The target is a gammaproteobacterial protein with a ribbon-helix-helix domain, annotated as a likely DNA binder: MCNIYVSTDPSLYECQTRSVRIQGVVTSVRLENEFWSILEEIAAGEGYGVPQFINQVYEEVILRRGEVNNLASLLRVICTVFLANGRESAAPAQLIALAPNRAVSGVRRSA

The starting binder is a nanobody, numbered sequentially along its chain: QVQLQESGGGLVQAGGSLRLSCAASGNNFSEESMGWYRQAPGKEREFVAAITSRGKTFYADSVKGRFTISRDNAKNTVYLQMNSLKPEDTAVYYCASLTNDYWGQGTQVTVSS

The two are predicted to dock like this:
Amino acid sequence: MCNIYVSTDPSLYECQTRSVRIQGVVTSVRLENEFWSILEEIAAGEGYGVPQFINQVYEEVILRRGEVNNLASLLRVICTVFLANGRESAAPAQLIALAPNRAVSGVRRSA
Amino acid sequence: QVQLQESGGGLVQAGGSLRLSCAASGNNFSEESMGWYRQAPGKEREFVAAITSRGKTFYADSVKGRFTISRDNAKNTVYLQMNSLKPEDTAVYYCASLTNDYWGQGTQVTVSS
Repeated sequence: MCNIYVSTDPSLYECQTRSVRIQGVVTSVRLENEFWSILEEIAAGEGYGVPQFINQVYEEVILRRGEVNNLASLLRVICTVFLANGRESAAPAQLIALAPNRAVSGVRRSA
Repeated sequence: QVQLQESGGGLVQAGGSLRLSCAASGNNFSEESMGWYRQAPGKEREFVAAITSRGKTFYADSVKGRFTISRDNAKNTVYLQMNSLKPEDTAVYYCASLTNDYWGQGTQVTVSS
């Protein structure tokens, strides 16, 4: 629950769960509405739908790291990278490469 | 279940204009990102334009300056205004929800020289 910002519209941090088919498996993704809106913006800038963009992110992480441990957390980080990059859409490989390595690698890599 | 219905396709001479409409039903349209794609015979489907739920627009390079996407949330409708049409714009045009990956049936646009 994000309660740090007193003036924030509650609808922005209410969560929505969407089903996404990834490599033939239906996966549930639960994110705050603001993050769904940001993913919408990133994906549209690349000419993708949101499910297609999520699949591209998943494939790129599999290529780099062999597995995806927490897809929702990864997508939130990608959203923050996008915002820090001046709201410029980019391919998943570029956004993942710009993500802060110390925060992500310091958490852990299951393998 | 969202249903998308395209209309406004047809035959038009090169240099002409055409306006496509896409009516959405059964969902909260105002929260969805919408887009237009097209597919010419023997080619892969390609991105044309998108408009986010917050109104930001994106265009393929091949249509920038000629096509304009817009939306009317009160009518649950997204539009594609196509100006300065060229024969290479000939295709079936599809409306899609980019948020939930729903697609319309398509409308034929034919641009004759």

The site centres on a target helix bearing Glu34, Ser37, Glu40, Glu41, Ala44 and Gly45. A loop from Gly47 to Gly49 leads on to Val50 and Pro51, and a strand lies nearby. All structures and binding changes here come from computation, not measurement. Each step makes swaps in the reference, the best binder so far.

## Step 1: positions 33 and 58

Changing serine 33 to valine in CDR1 and phenylalanine 58 to leucine in CDR2 is predicted to be deleterious. Ser33 rests against the target's Glu40, and Phe58 covers its Ala44 and Gly45. The variant cannot be placed reliably, and neither swap can be blamed separately.

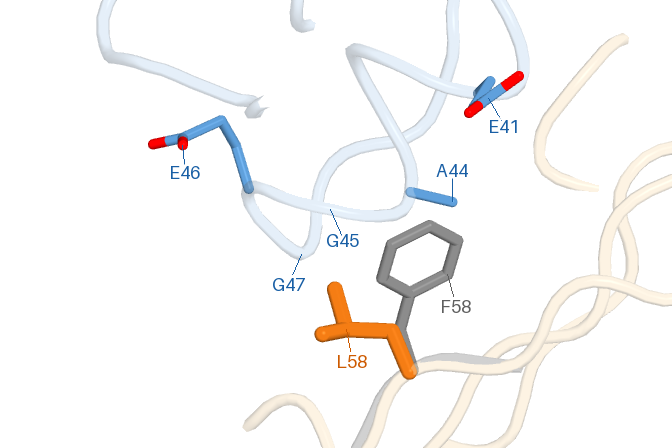
Phenylalanine 58 to leucine, overlaid on the reference pose near Ala44 and Gly45, with the old side chain gray, the new orange and target residues blue. Each close-up shows one of several predicted models, with close polar atoms joined by dashes; the description keeps to bonds found in a majority of the models.

## Step 2: position 100

With asparagine 100 to tyrosine, in CDR3, computed binding goes up. Asn100 has no lasting contact, whereas tyrosine hydrogen-bonds to Gln16 and lies against Arg18 on the target's strand. Its longer reach and polar tip probably suit these neighbours. This variant becomes the reference.

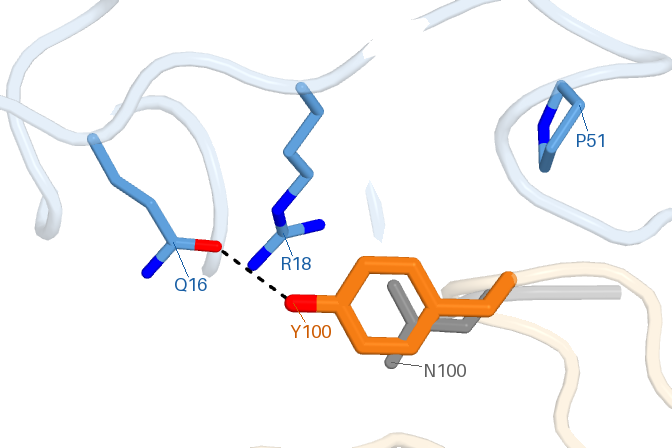
Asparagine 100 to tyrosine, beside target Gln16, Arg18 and Pro51.

## Step 3: positions 58 and 101

Swapping phenylalanine 58 to threonine and aspartate 101 to threonine sends computed binding sharply down. Both positions touch the target, Phe58 at Ala44 and Gly45, and Asp101 of CDR3 at Pro51. No dependable pose emerges to show which matters more.

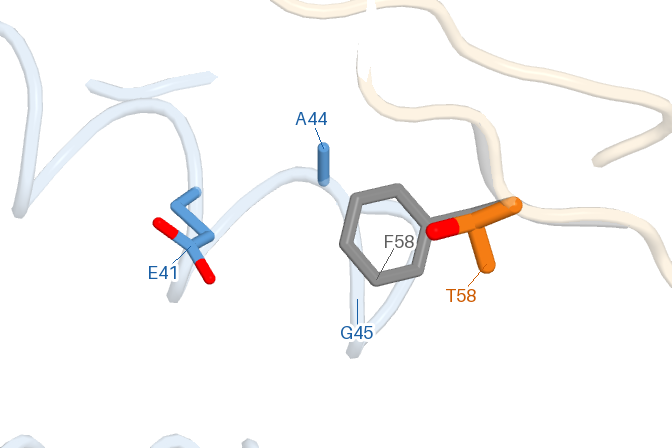
Phenylalanine 58 to threonine, overlaid on the reference pose near target Glu41, Ala44 and Gly45.

## Step 4: position 58

Phenylalanine 58 to methionine is predicted to be strongly deleterious, and the binder's placement becomes uncertain. The target's Ala44 and Gly45 offer a nearly flat surface, which a rigid ring probably covers better than a flexible chain, even a hydrophobic one.

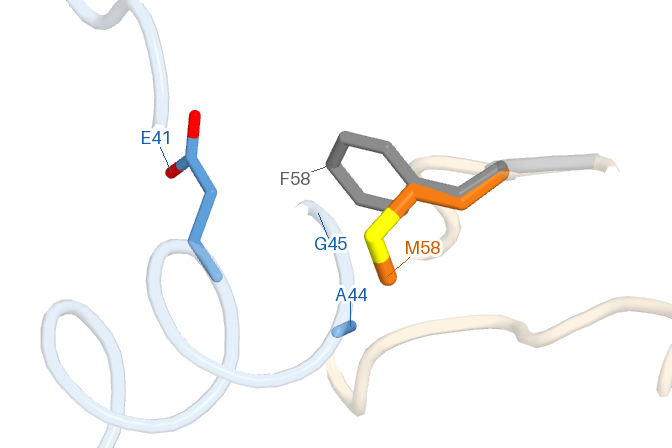
Phenylalanine 58 to methionine, overlaid on the reference pose near target Ala44 and Gly45.

## Step 5: position 100

Computed binding goes down with tyrosine 100 to phenylalanine. The ring remains, but the hydroxyl available to the target's Gln16 is gone. Although the new pose is unreliable, the result suggests that the polar tip contributes.

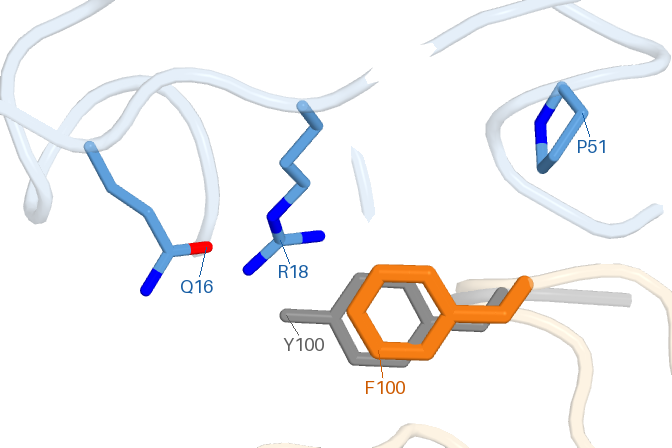
Tyrosine 100 to phenylalanine, with target Gln16, Arg18 and Pro51.

## Step 6: position 32

Glutamate 32 to aspartate, in CDR1, is predicted to be neutral. The charge is preserved, and neither side chain stays in contact with the target. The reference keeps glutamate.

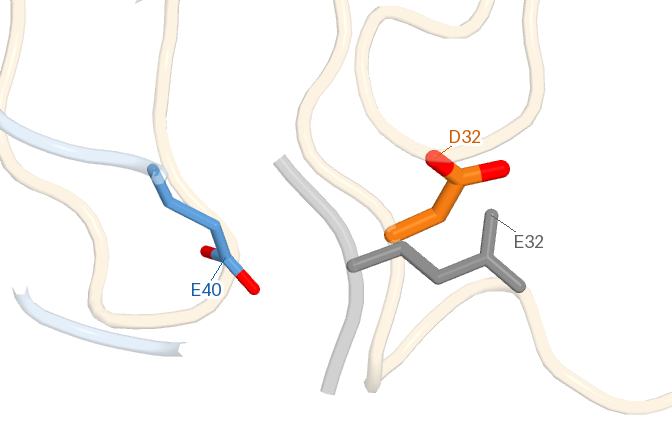
Glutamate 32 to aspartate, with target Glu40.

## Step 7: positions 33 and 100

Together, serine 33 to asparagine and tyrosine 100 to asparagine are predicted to be highly deleterious. The second swap undoes step 2, removing the ring beside the target's Gln16 and Arg18. Asn33 may add a penalty near the target's Glu40, but there is no trustworthy pose to check.

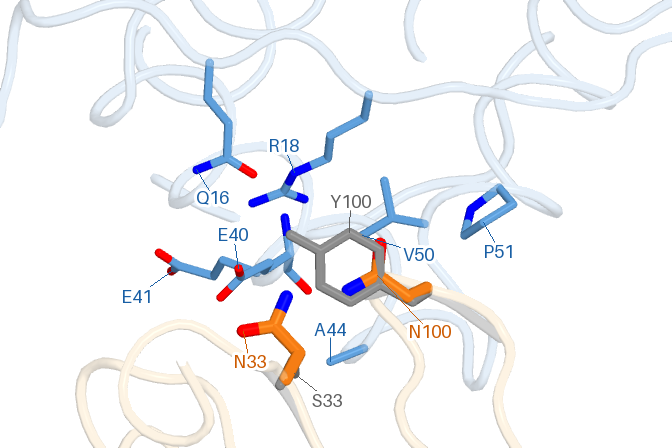
Serine 33 and tyrosine 100 to asparagine, overlaid on the reference pose near target Gln16, Arg18 and Glu40.

## Step 8: position 58

With phenylalanine 58 to threonine alone, computed binding goes down steeply, so this swap could account for step 3. The pose is again unresolved. Threonine is presumably too short and polar to cover the target's Ala44 and Gly45.

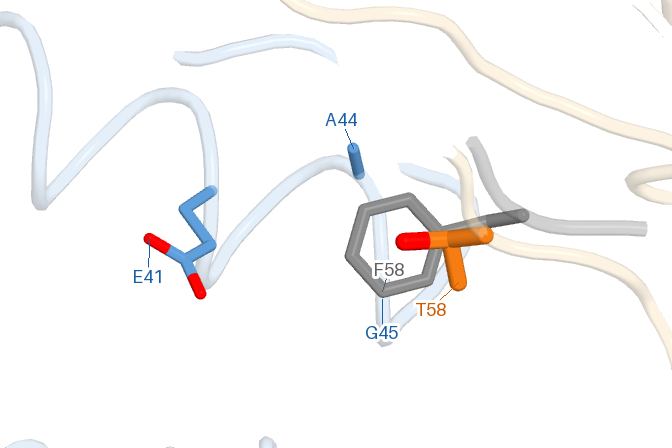
Phenylalanine 58 to threonine, with target Glu41, Ala44 and Gly45.

## Step 9: positions 98 and 100

Pairing leucine 98 to tryptophan with tyrosine 100 to asparagine takes computed binding far down, leaving no clear pose. Leu98, in CDR3, sits against the target's Gly49 and makes a backbone-to-backbone hydrogen bond with its Val50. Tryptophan may crowd that close approach, though losing Tyr100 confounds the comparison.

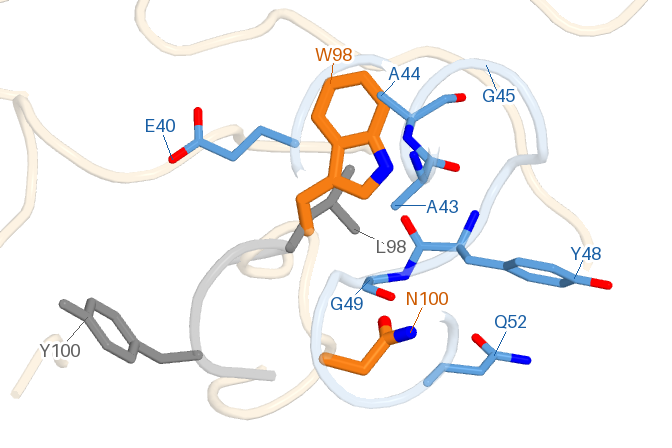
Leucine 98 to tryptophan and tyrosine 100 to asparagine, overlaid on the reference pose near target Tyr48 and Gly49.

## Step 10: positions 98 and 101

Leucine 98 to isoleucine plus aspartate 101 to asparagine is predicted to be severely deleterious. Isoleucine branches next to the backbone and could disturb the hydrogen bond to the target's Val50, while asparagine removes a charge beside its Pro51. With the swaps combined and the pose uncertain, the cause stays open.

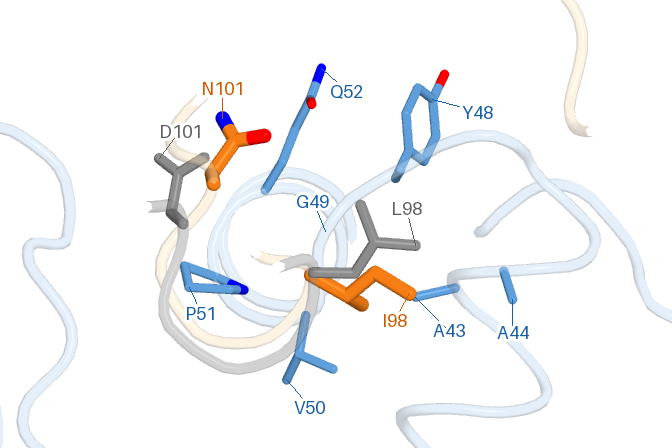
Leucine 98 to isoleucine and aspartate 101 to asparagine, near target Gly49, Val50 and Pro51.

## Step 11: position 101

Aspartate 101 to leucine leaves computed binding about level. Leucine keeps the contact with the target's Pro51 and adds one with Gln52, to no evident benefit. The charge appears dispensable, which points suspicion in step 10 toward Ile98. The reference is unchanged.

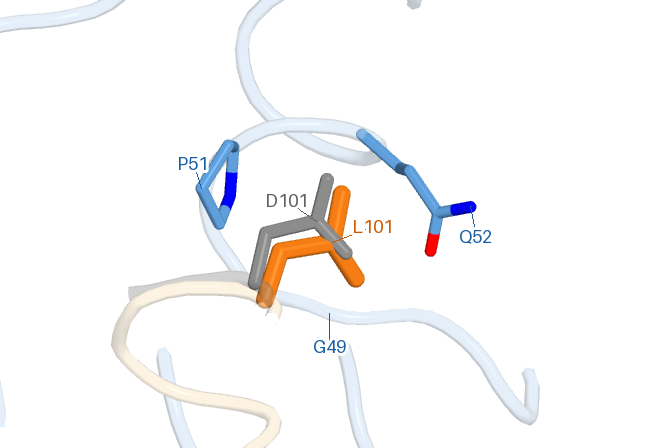
Aspartate 101 to leucine, with target Pro51 and Gln52.

## Step 12: position 52

Threonine 52 to leucine, in CDR2, is predicted to be beneficial. Threonine only grazes the target helix in the reference, while leucine settles against Glu40 and Glu41, probably along their nonpolar stems. The binder's Ser53 loses its hydrogen bonds to Glu40 and Ser33 its packing there, but the new fit apparently outweighs this. Leu52 joins the reference.

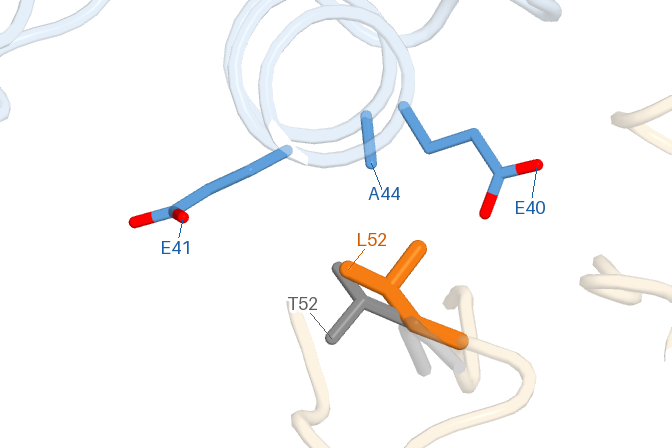
Threonine 52 to leucine, with target Glu40, Glu41 and Ala44.

## Step 13: position 50

Computed binding goes down markedly with alanine 50 to aspartate, in CDR2. Ala50 just brushes the target's Ala44. No firm pose is found, but a larger, charged group would plausibly be unwelcome facing a methyl group on an acidic helix.

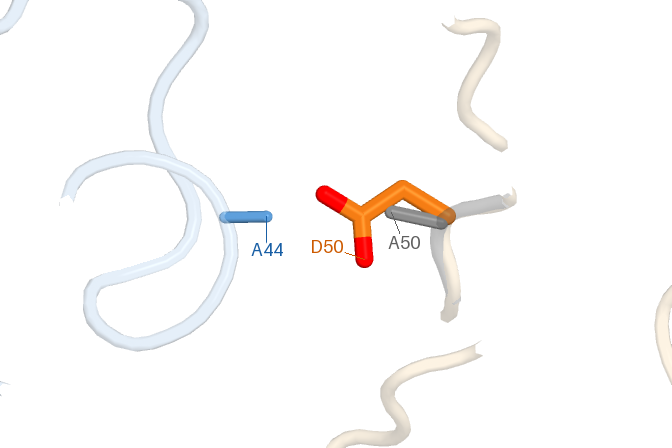
Alanine 50 to aspartate, overlaid on the reference pose near target Ala44.

## Step 14: position 54

Arginine 54 to valine, also in CDR2, is predicted to be strongly deleterious. Arg54 forms a salt bridge with the target's Glu34 and a hydrogen bond with its Ser37. Valine's side chain can supply neither, which likely explains why the binder no longer finds a definite position.

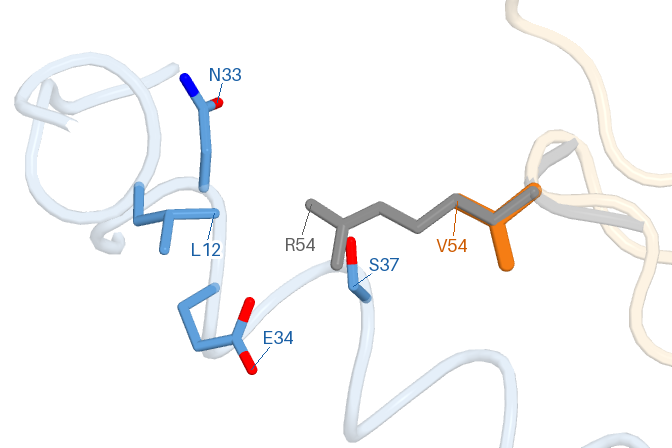
Arginine 54 to valine, overlaid on the reference pose near target Glu34 and Ser37.

## Step 15: positions 53 and 98

After serine 53 to glutamate and leucine 98 to tyrosine, computed binding goes down a long way. The first puts a negative charge near the target's Glu40, and the second adds bulk by its Gly49. Either could be responsible, and the pose is too doubtful to decide.

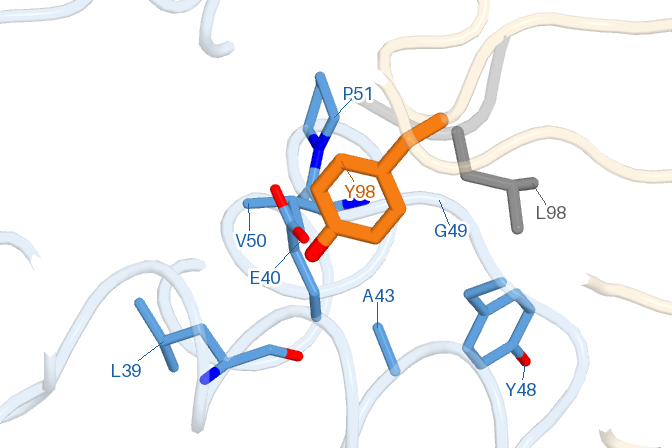
Leucine 98 to tyrosine, overlaid on the reference pose near target Tyr48, Gly49 and Val50.

## Step 16: position 101

Aspartate 101 to glutamate is predicted to be neutral. Both acids lean on the target's Pro51, so the extra length seems to matter little. Aspartate stays.

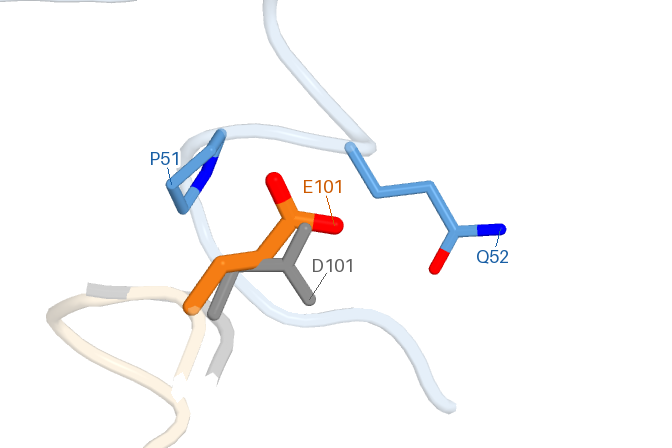
Aspartate 101 to glutamate, with target Pro51 and Gln52.

## Step 17: positions 33 and 57

With serine 33 to methionine and threonine 57 to leucine, computed binding goes up. Ser33 in the reference hydrogen-bonds to the target's Glu40, whereas methionine lies across Glu40 and Ala44. Elsewhere in the binder, Ser53 regains its hydrogen bonds to Glu40, Thr99 loses its own, and Arg54 gains packing against the target's Ser37.

Position 57, in CDR2, has no persistent contact before or after. Met33 is therefore the likelier contributor, though it is not tested alone. Both swaps enter the reference.

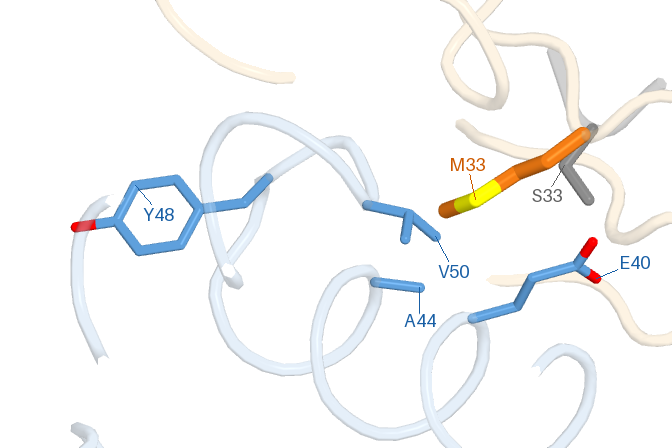
Serine 33 to methionine, with target Glu40, Ala44, Tyr48 and Val50.

## Step 18: positions 33 and 99

Combining methionine 33 to lysine with threonine 99 to aspartate is predicted to be highly deleterious, with no settled pose. Lysine brings a charge to the contact with the target's Ala44. Thr99, in CDR3, skims the target's Arg18, Glu40 and Pro51, and aspartate might be repelled by Glu40. The two effects cannot be separated.

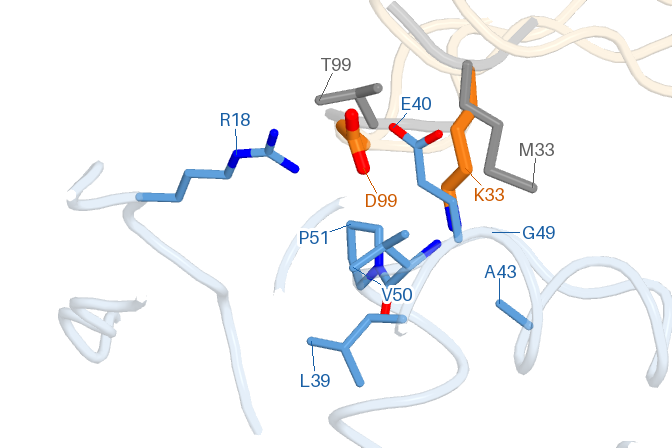
Methionine 33 to lysine and threonine 99 to aspartate, overlaid on the reference pose near target Arg18, Glu40 and Pro51.

## Step 19: position 53

Serine 53 to lysine drives computed binding sharply down. Serine hydrogen-bonds to the target's Glu40 through both backbone and side chain. Lysine loses these bonds and only grazes the target's Ser37, against which the binder's Arg54 no longer packs. A complementary charge seemingly cannot make up for poor fit.

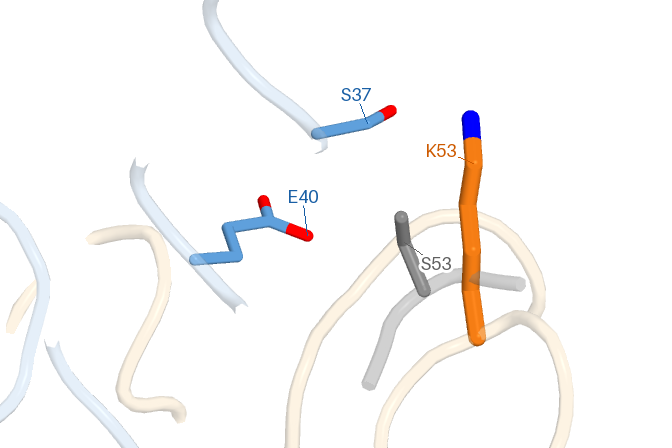
Serine 53 to lysine, with target Ser37 and Glu40.

## The resulting design

The best design is the reference from step 17, carrying Met33, Leu52, Leu57 and Tyr100. Its interface is modelled with confidence, and its computed binding is far above that of the start.

Its sequence is: QVQLQESGGGLVQAGGSLRLSCAASGNNFSEEMMGWYRQAPGKEREFVAAILSRGKLFYADSVKGRFTISRDNAKNTVYLQMNSLKPEDTAVYYCASLTYDYWGQGTQVTVSS

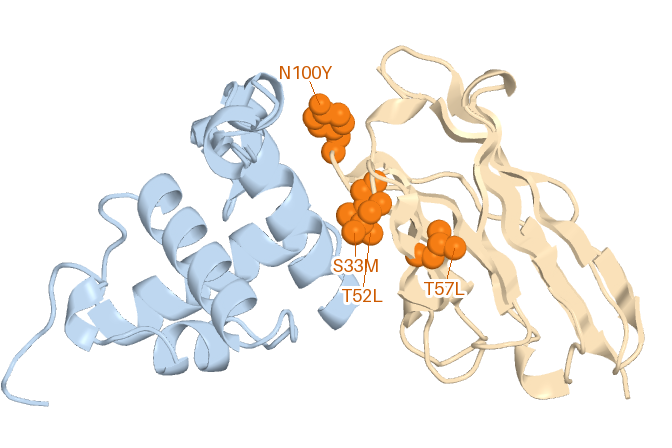
The final complex, with the target pale blue, the binder pale orange and the changed side chains as orange spheres.

Along the target helix, the predictions favor nonpolar packing flanked by well-placed polar groups. The binder's Met33 and Leu52 lie against Glu40, and the Phe58 ring covers Glu41, Ala44 and Gly45. Its small Ser53 hydrogen-bonds to Glu40, while Arg54 and Lys56 form salt bridges with Glu34 and Glu41, respectively.

Beyond the helix, the binder's framework residues Tyr37 and Phe47 meet the target's Gly47, though these, like Lys56, are never varied. Leu98 lies against the target's Gly49 and Val50 and is worth keeping, although its replacements fare badly only in paired swaps. Tyrosine is favored at position 100, packing on the target's Arg18, even though its hydrogen bond to Gln16 is absent from the final model. Binder positions 32 and 101 allow some latitude.

The predictions argue against losing the ring at binder position 58 or the arginine at 54, and against aspartate at 50 or lysine at 53. Acidic as this site is, they favor positive charge only where it fits.